Reshaping a nanobody against RNA 2',3'-cyclic phosphodiesterase

The binder covers a patch of strands, loops and helix edges on RNA 2',3'-cyclic phosphodiesterase from Bacteroidia, where hydrophobic side chains lie among charged groups and exposed backbone. All structures and binding effects described here are computed, not measured in a laboratory.

Target sequence: MKRLFCAVKIKPSGEITDAIYHFRESLTKERINWVSPENLHLTLKFFGDTPVRDLDAIVQALQKAASLASPFSFSIKGCGTFGNPRMPRVLWFGIDQPHGLQSLYHTVNKALEPLGYVPDKKVFVPHLTIGRIRHLEDTRILQELLGEYEESGFGKVMVTRFHLFESILRPQGPEYHILENFSL

Starting nanobody: QVQLQESGGGLEQAGDSLRLSCAASGLTFSYNFMGWFRQAPGKEREFVAYISVSSGSTYYTNSVKGRFTISRDNAKNTVYLQMNSLKPEDTAVYYCARFTPGGSGSGYGSEDYWGQGTQVTVSS

Predicted structure:
Amino acid sequence: MKRLFCAVKIKPSGEITDAIYHFRESLTKERINWVSPENLHLTLKFFGDTPVRDLDAIVQALQKAASLASPFSFSIKGCGTFGNPRMPRVLWFGIDQPHGLQSLYHTVNKALEPLGYVPDKKVFVPHLTIGRIRHLEDTRILQELLGEYEESGFGKVMVTRFHLFESILRPQGPEYHILENFSL
Amino acid sequence: QVQLQESGGGLEQAGDSLRLSCAASGLTFSYNFMGWFRQAPGKEREFVAYISVSSGSTYYTNSVKGRFTISRDNAKNTVYLQMNSLKPEDTAVYYCARFTPGGSGSGYGSEDYWGQGTQVTVSS
């Protein structure tokens, strides 16, 4: 069994890095698992624990999906949280101009359907997770930061490939290994 | 708690326009995605449009692209759906929603919040 996911890898700009450090410095008393810069990504499909025997079929389907897609750009803009408004769980940076990511998401999921991977029924909303919130002592600090960065832009990203990752849990957090690259 | 109230539905003729409103109340409207969904008689509820409250980015299902516009007024905690060039196939109950995104296998955990719905009927 391997824990697999398919994603666009994000190389952090200076603007993203500076913003993440500002959040970290302002929230030092809160319990947040911050995403390390090398792990920044946009998930297209989470497979979970997957039998190794299924790997070849998954790779073939993802290669077909890549052949049906074209390179595109998007912008990273704004921020927010997911979770109960009193107890948010995920802190993220938003995506502007999401059409290309939406198209790639649907193409990938359509290619995987014959293998029995049913698409999530919820609507896909691309976002860049920067931290997973375990506990907040004072929600007002986070609320001020969200207001400060609400309309901030963090640059443009060109997408020319996506990846199949293996996730390996380590004591210091997840370690992601690229198993395959898929050029658009 | 987040509460959502739709308004602005009604009976229109094909080619007409209509604007729906969704007034939201709650603690953190600006931190979530808001959207419109619709359900025609005998069909499953389907996605229409979303807006990112923080970035202002929008996305539309193909059948409404170019005809419908989602927008927001954060001062009023209100999201709008401007529906132009209405077609009989747009006939449905329209729901405003604050929703969690799909495509993740891990614990975002939040509940979706739905309004009561507003009927839009388009005659041919």
């Amino acid at each position: 069994m391997k824990r697999l996911f398919c994603a666009v890898k994000i190389k952090p700009s200076g603007e993203i890095t500076d913003a993440i450090y500002h959040f970290r410095e302002s929230l030092t008393k809160e319990r947040i698992n911050w995403v390390s810069p090398e792990n920044l990504h946009l998930t297209l499909k989470f497979f979970g624990d997957t039998p190794v025997r299924d790997l070849d079929a998954i790779v073939q389907a993802l290669q077909k999906a890549a052949s049906l897609a074209s390179p595109f750009s998007f912008s990273i803009k704004g921020c927010g949280t997911f979770g109960n408004p009193r107890m948010p769980r995920v802190l993220w940076f938003g995506i502007d101009q999401p059409h290309g990511l939406q198209s790639l998401y649907h193409t990938v999921n359509k290619a995987l359907e014959p293998l029995g991977y049913v698409p999530d029924k919820k609507v896909f909303v691309p976002h860049l997770t920067i931290g997973r919130i375990r506990h907040l002592e004072d929600t007002r600090i986070l609320q001020e930061l969200l207001g400060e960065y609400e309309e901030s832009g963090f640059g443009k990203v060109m997408v020319t490939r996506f990846h199949l990752f293996e996730s390996i849990l380590r004591p210091q957090g997840p370690e992601y290994h690229i198993l395959e690259n898929f050029s658009l | 708690q987040v509460q959502l109230q739709e308004s602005g539905g009604g009976l229109e003729q094909a080619g007409d326009s209509l604007r729906l409103s969704c007034a939201a109340s709650g603690l953190t409207f600006s931190y979530n995605f808001m959207g419109w969904f619709r359900q025609a008689p005998g069909k499953e509820r389907e996605f229409v449009a979303y807006i990112s409250v923080s970035s202002g980015s929008t996305y539309y299902t193909n059948s409404v692209k170019g005809r419908f516009t989602i927008s927001r007024d954060n001062a009023k905690n209100t999201v709008y759906l401007q529906m132009n060039s209405l077609k009989p196939e747009d006939t449905a109950v329209y729901y405003c929603a604050r929703f969690t995104p799909g495509g993740s296998g891990s614990g975002y955990g939040s509940e979706d919040y739905w309004g009561q719905g507003t009927q839009v009927t388009v005659s041919s």

Numbering runs sequentially along each chain and follows no antibody scheme. Residues belong to the binder unless marked as the target's. Each design is made from the current lead, initially the starting nanobody, and compared with it.

Does the F33->S/V53->T design bind less well than the current lead? Prediction: yes, far less well. F33 in CDR1 rests against target F82, W92 and V125, while V53 in CDR2 only grazes target E150. The new design has no reliable pose. Small, polar serine probably leaves the hydrophobic patch uncovered, though the two changes are not tested separately.

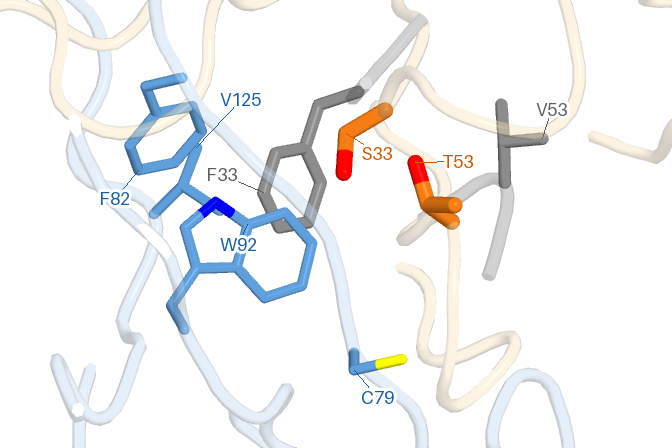
F33->S/V53->T on the earlier pose near target F82, W92 and V125, with old side chains gray, new ones orange and target residues blue. These views use one predicted model apiece and draw its polar contacts as dashes; the text counts only contacts that most of the models share.

What's the binding verdict on G105->D? Prediction: no real change. This CDR3 glycine hardly meets the target, whereas aspartate forms a salt bridge with target R132 and hydrogen bonds with target H127 and T129. The cost of stripping water from the carboxylate may cancel these gains. Glycine stays.

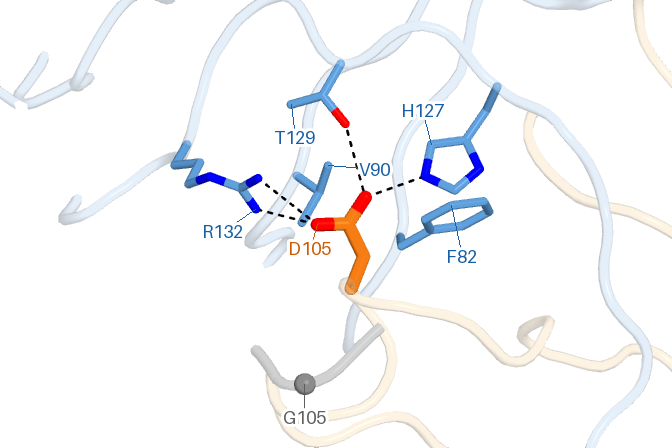
G105->D near target H127, T129 and R132, with the old binder laid onto the new pose.

After D112->R, how well does the nanobody bind? Prediction: probably less well than before. D112 in CDR3 forms a salt bridge with target K122. Arginine still touches that lysine but puts like charges together, a likely reason for the decline. Other contacts also rearrange, and G102 loses its backbone hydrogen bond with target V123.

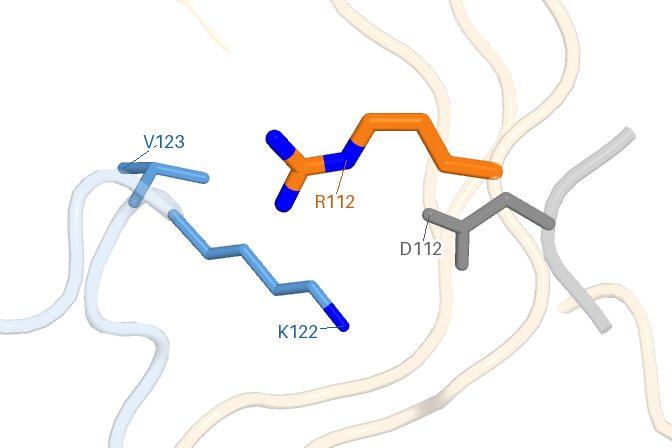
D112->R beside target K122 and V123.

What verdict would you give Y59->G? Prediction: neutral, with binding flat. Removing this CDR2 ring gives up contact with target Q102, while Y31 picks up target G147 and T100 meets target F82. The ring appears dispensable, but its removal is not carried forward.

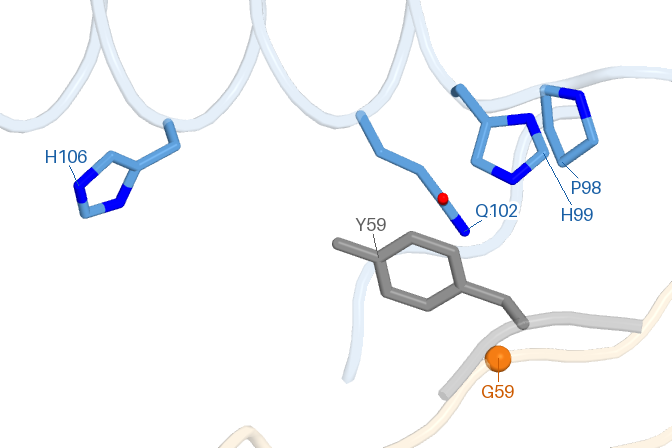
Y59->G near target P98, H99 and Q102.

Good or bad for binding: Y50->F/Y108->V? Prediction: very bad. Y50 in CDR2 lies against target V123 and V125 and hydrogen-bonds to target Q102, while Y108 in CDR3 skims the surface around target F82 and V90. The altered binder cannot be placed with confidence. Phenylalanine lacks the hydroxyl for that hydrogen bond, but losing the ring at 108 may matter too.

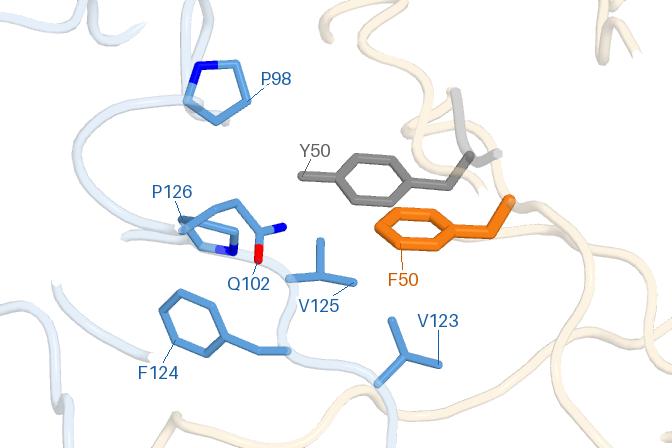
Y50->F near target Q102, V123 and V125.

Does F99->L weaken binding relative to the current lead? Prediction: no, it binds better. In CDR3, phenylalanine touches target V123 and V125, and leucine keeps only the first. The backbone bond from G102 to target V123 also goes. A smaller hydrophobic side chain may let the loop settle more easily, but the contacts do not explain the gain. This design becomes the current lead.

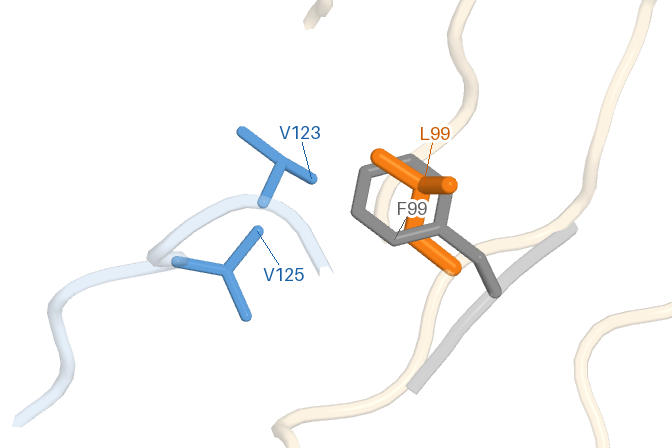
F99->L beside target V123 and V125.

What's the verdict on P101->I/Y113->W? Prediction: unfavorable, with much weaker binding. Both positions are in CDR3. Isoleucine keeps proline's contacts with target F82 and H127, but tryptophan loses tyrosine's hold on target P85. The loop may need proline's stiffness, or the larger ring may fit poorly.

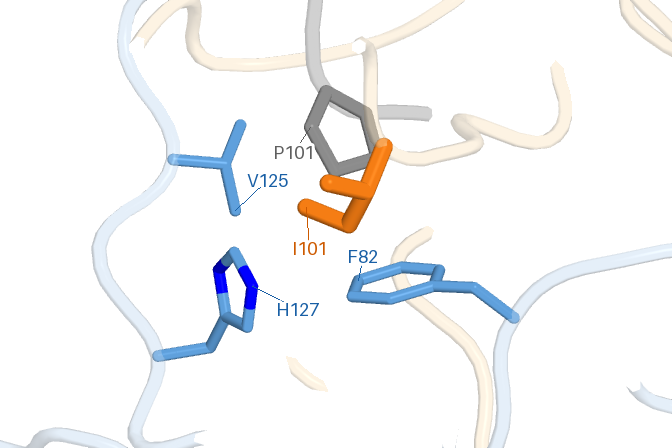
P101->I near target F82, V125 and H127.

How well does the binder do after Y31->I/Y108->L? Prediction: probably less well. Y31 in CDR1 pairs its backbone with target T81 and lays its ring on target L146 and E150, while isoleucine holds no lasting contact. Position 108 trades packing on target V90 for a glancing touch of target K122. Either loss could be responsible.

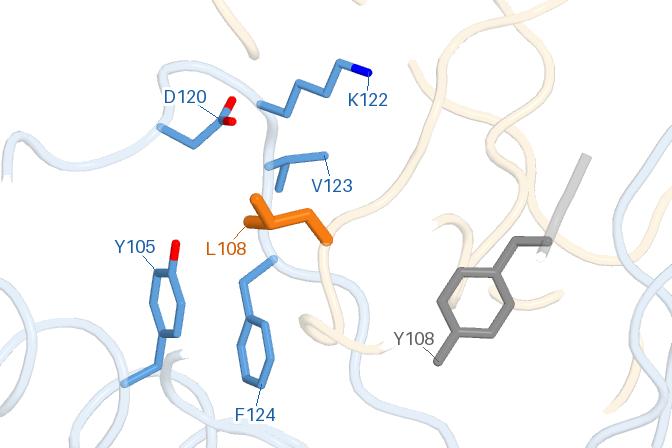
Y108->L near target D120, K122 and V123, with the old binder laid onto the new pose.

How would you judge F33->I/V53->L? Prediction: favorable, with binding going up. Isoleucine covers target F82, W92 and V125 as phenylalanine does, and neither residue at 53 makes steady contact. Set beside the serine design, this suggests the patch needs a hydrophobic partner but not necessarily a ring. The contacts do not reveal which change helps, and both enter the current lead.

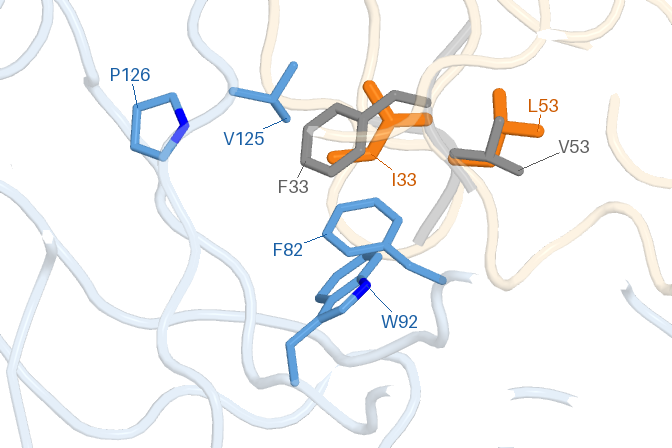
F33->I/V53->L with target F82, W92 and V125.

Is Y31->A/G109->L good or bad for binding? Prediction: bad. Alanine keeps the backbone bond with target T81 but loses tyrosine's packing on target L146 and E150 and its hydrogen bond to the backbone of target G147. In CDR3, G109 only brushes target R89, whereas leucine reaches target F82. That contact and new hydrogen bonds elsewhere apparently fail to offset the losses, which include a bond from T100 to target K122.

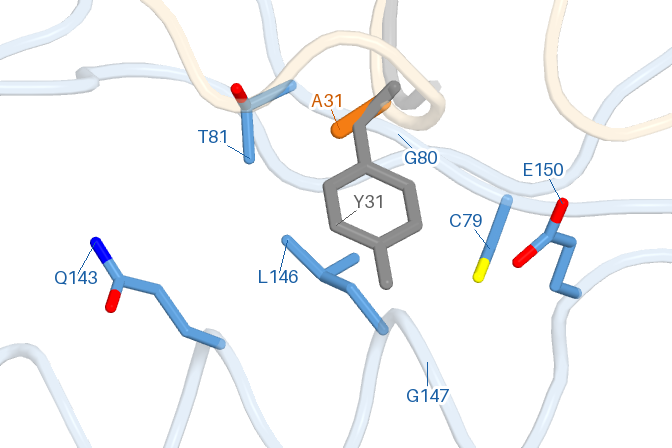
Y31->A near target T81, L146, G147 and E150.

Does the S52->I/G109->L design bind less well than the current lead? Prediction: no, it binds better. S52 in CDR2 scarcely reaches target W92, while isoleucine settles against both that ring and target G94. The pose shifts, L109 now meets target K122, and Y108 leaves target V90. Burying more of the tryptophan is a plausible benefit, although neither change is isolated. Both are kept.

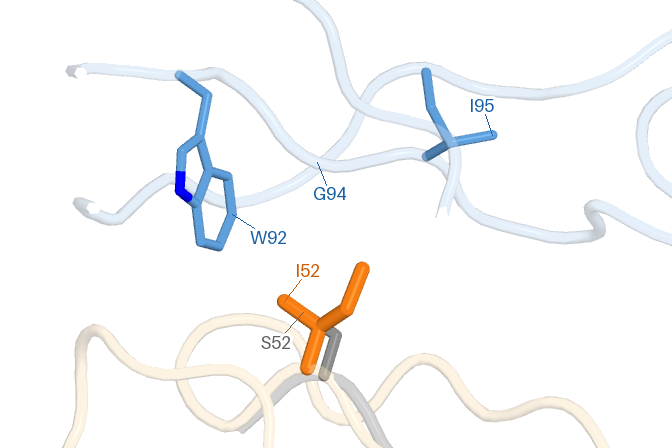
S52->I beside target W92, G94 and I95.

What's the binding verdict on R98->Y/L99->R/T100->D? Prediction: strongly unfavorable. In this CDR3 stretch, tyrosine retains arginine's contact with target P85 but drops its hydrogen bond to the backbone of target G83. Aspartate, replacing a loosely touching threonine, bonds there instead. Arginine at 99 loses leucine's light contact with target F82 and V125. Placing charges beside this hydrophobic patch may be costly.

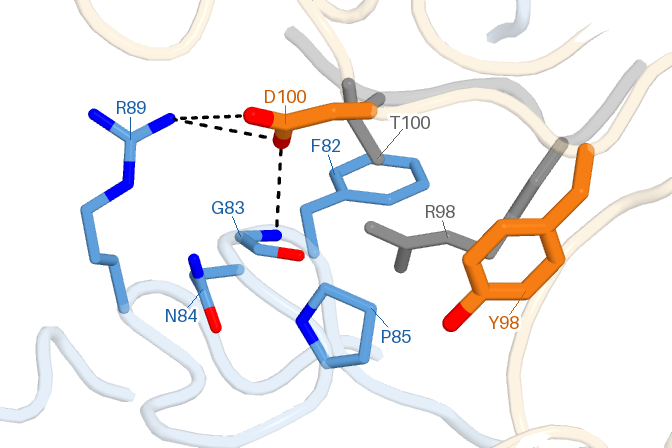
R98->Y/T100->D near target F82, G83 and P85.

After S54->A, how well does the nanobody bind? Prediction: probably less well than before. Alanine preserves this CDR2 position's contact with target E150 but cannot hydrogen-bond to the backbone of target C79. Since only a hydroxyl is removed, that bond likely matters.

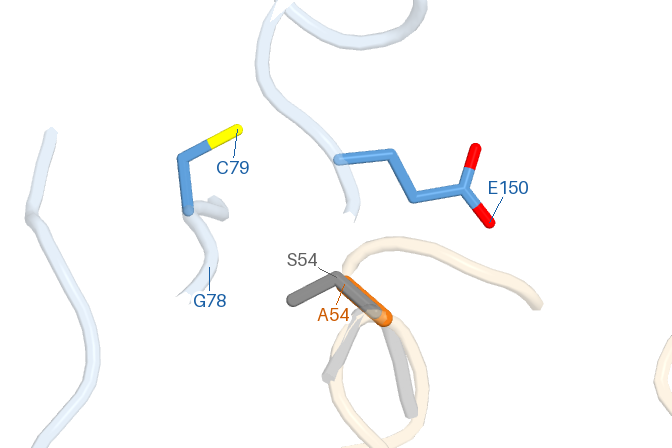
S54->A near target G78, C79 and E150.

What verdict does Y108->N earn? Prediction: neutral, with binding about level. In the current lead, tyrosine merely grazes target D120 and V123, and asparagine makes no steady contact, so there seems little to lose. The current lead stands.

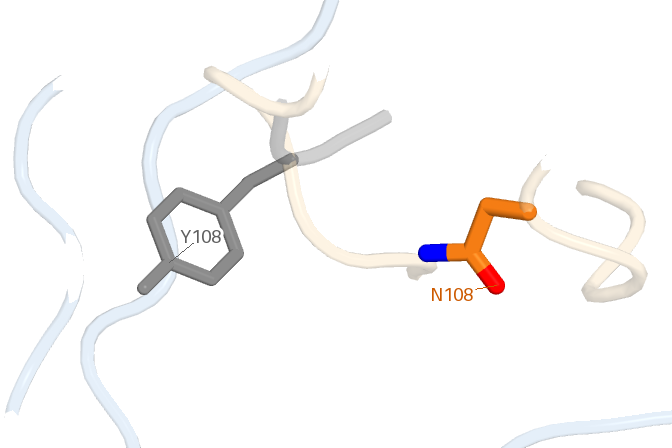
Y108->N, with the old binder laid onto the new pose and no target residue close enough to draw.

Good or bad for binding: Y50->D/S57->E? Prediction: very bad. In CDR2, Y50 leans on target V125 and S57 hydrogen-bonds to target D96. No dependable pose emerges after the changes. Aspartate would put charge against a hydrophobic valine and glutamate would face another acid, so either could be disruptive.

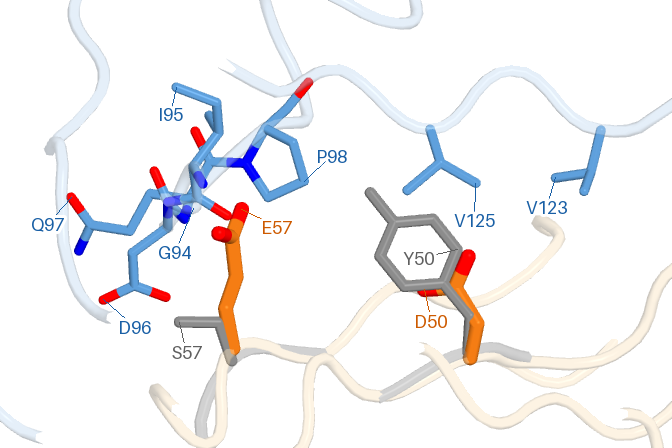
Y50->D/S57->E laid onto the earlier pose, near target D96, V123 and V125.

Does Y31->A/T100->G/Y108->N bind less well than the current lead? Prediction: no, it binds better. Alanine again gives up tyrosine's side-chain contacts while keeping the backbone bond with target T81. Position 100 still only skims target F82, and N108 holds no steady contact. Elsewhere, framework E44 gains a salt bridge with target K121, and S106 a hydrogen bond with target H127. Glycine may let CDR3 rearrange, but no single change can take the credit. All three are kept.

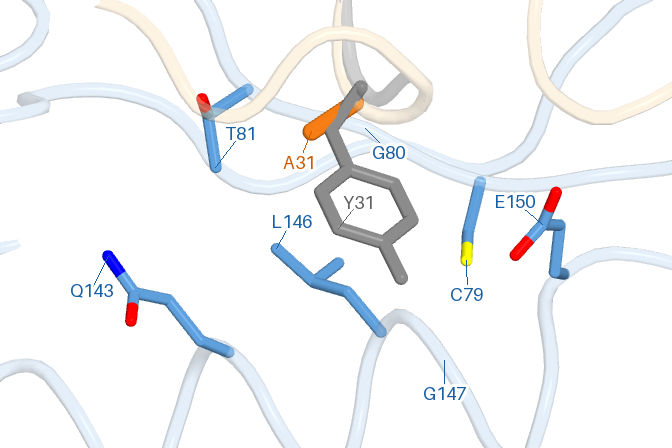
Y31->A with target T81, Q143, L146 and E150.

This design is the best overall, with a confidently modelled interface and far better predicted binding than the start. It carries Y31->A/F33->I/S52->I/V53->L/F99->L/T100->G/Y108->N/G109->L.

Final sequence: QVQLQESGGGLEQAGDSLRLSCAASGLTFSANIMGWFRQAPGKEREFVAYIILSSGSTYYTNSVKGRFTISRDNAKNTVYLQMNSLKPEDTAVYYCARLGPGGSGSGNLSEDYWGQGTQVTVSS

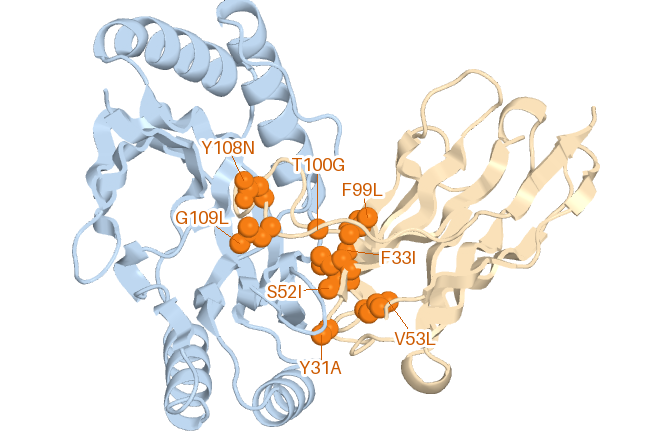
The final complex, with the target pale blue, the binder pale orange and side chains that differ from the start as orange spheres.

The predictions favor hydrophobic cover for target F82, W92 and V125, supplied by isoleucines at 33 and 52 and proline at 101, with leucine preferred to phenylalanine at 99. Around this core, they favor hydrogen bonds to the target's backbone: from the S54 hydroxyl to target C79, from R98 to target G83, and from the main chain at 31 to target T81. S57 against target D96 and Y113 against target P85 also persist, although the evidence for most positions comes from combined changes.

The rings at 59 and 108 can be dispensable, and the ring at 31 can go in some combinations. The predictions argue against a small polar residue at 33, positive charge at 112, and new charges beside the hydrophobic patch or an acid facing target D96. They also suggest caution in replacing Y50. Extra contacts alone, even a salt bridge, do not ensure better predicted binding.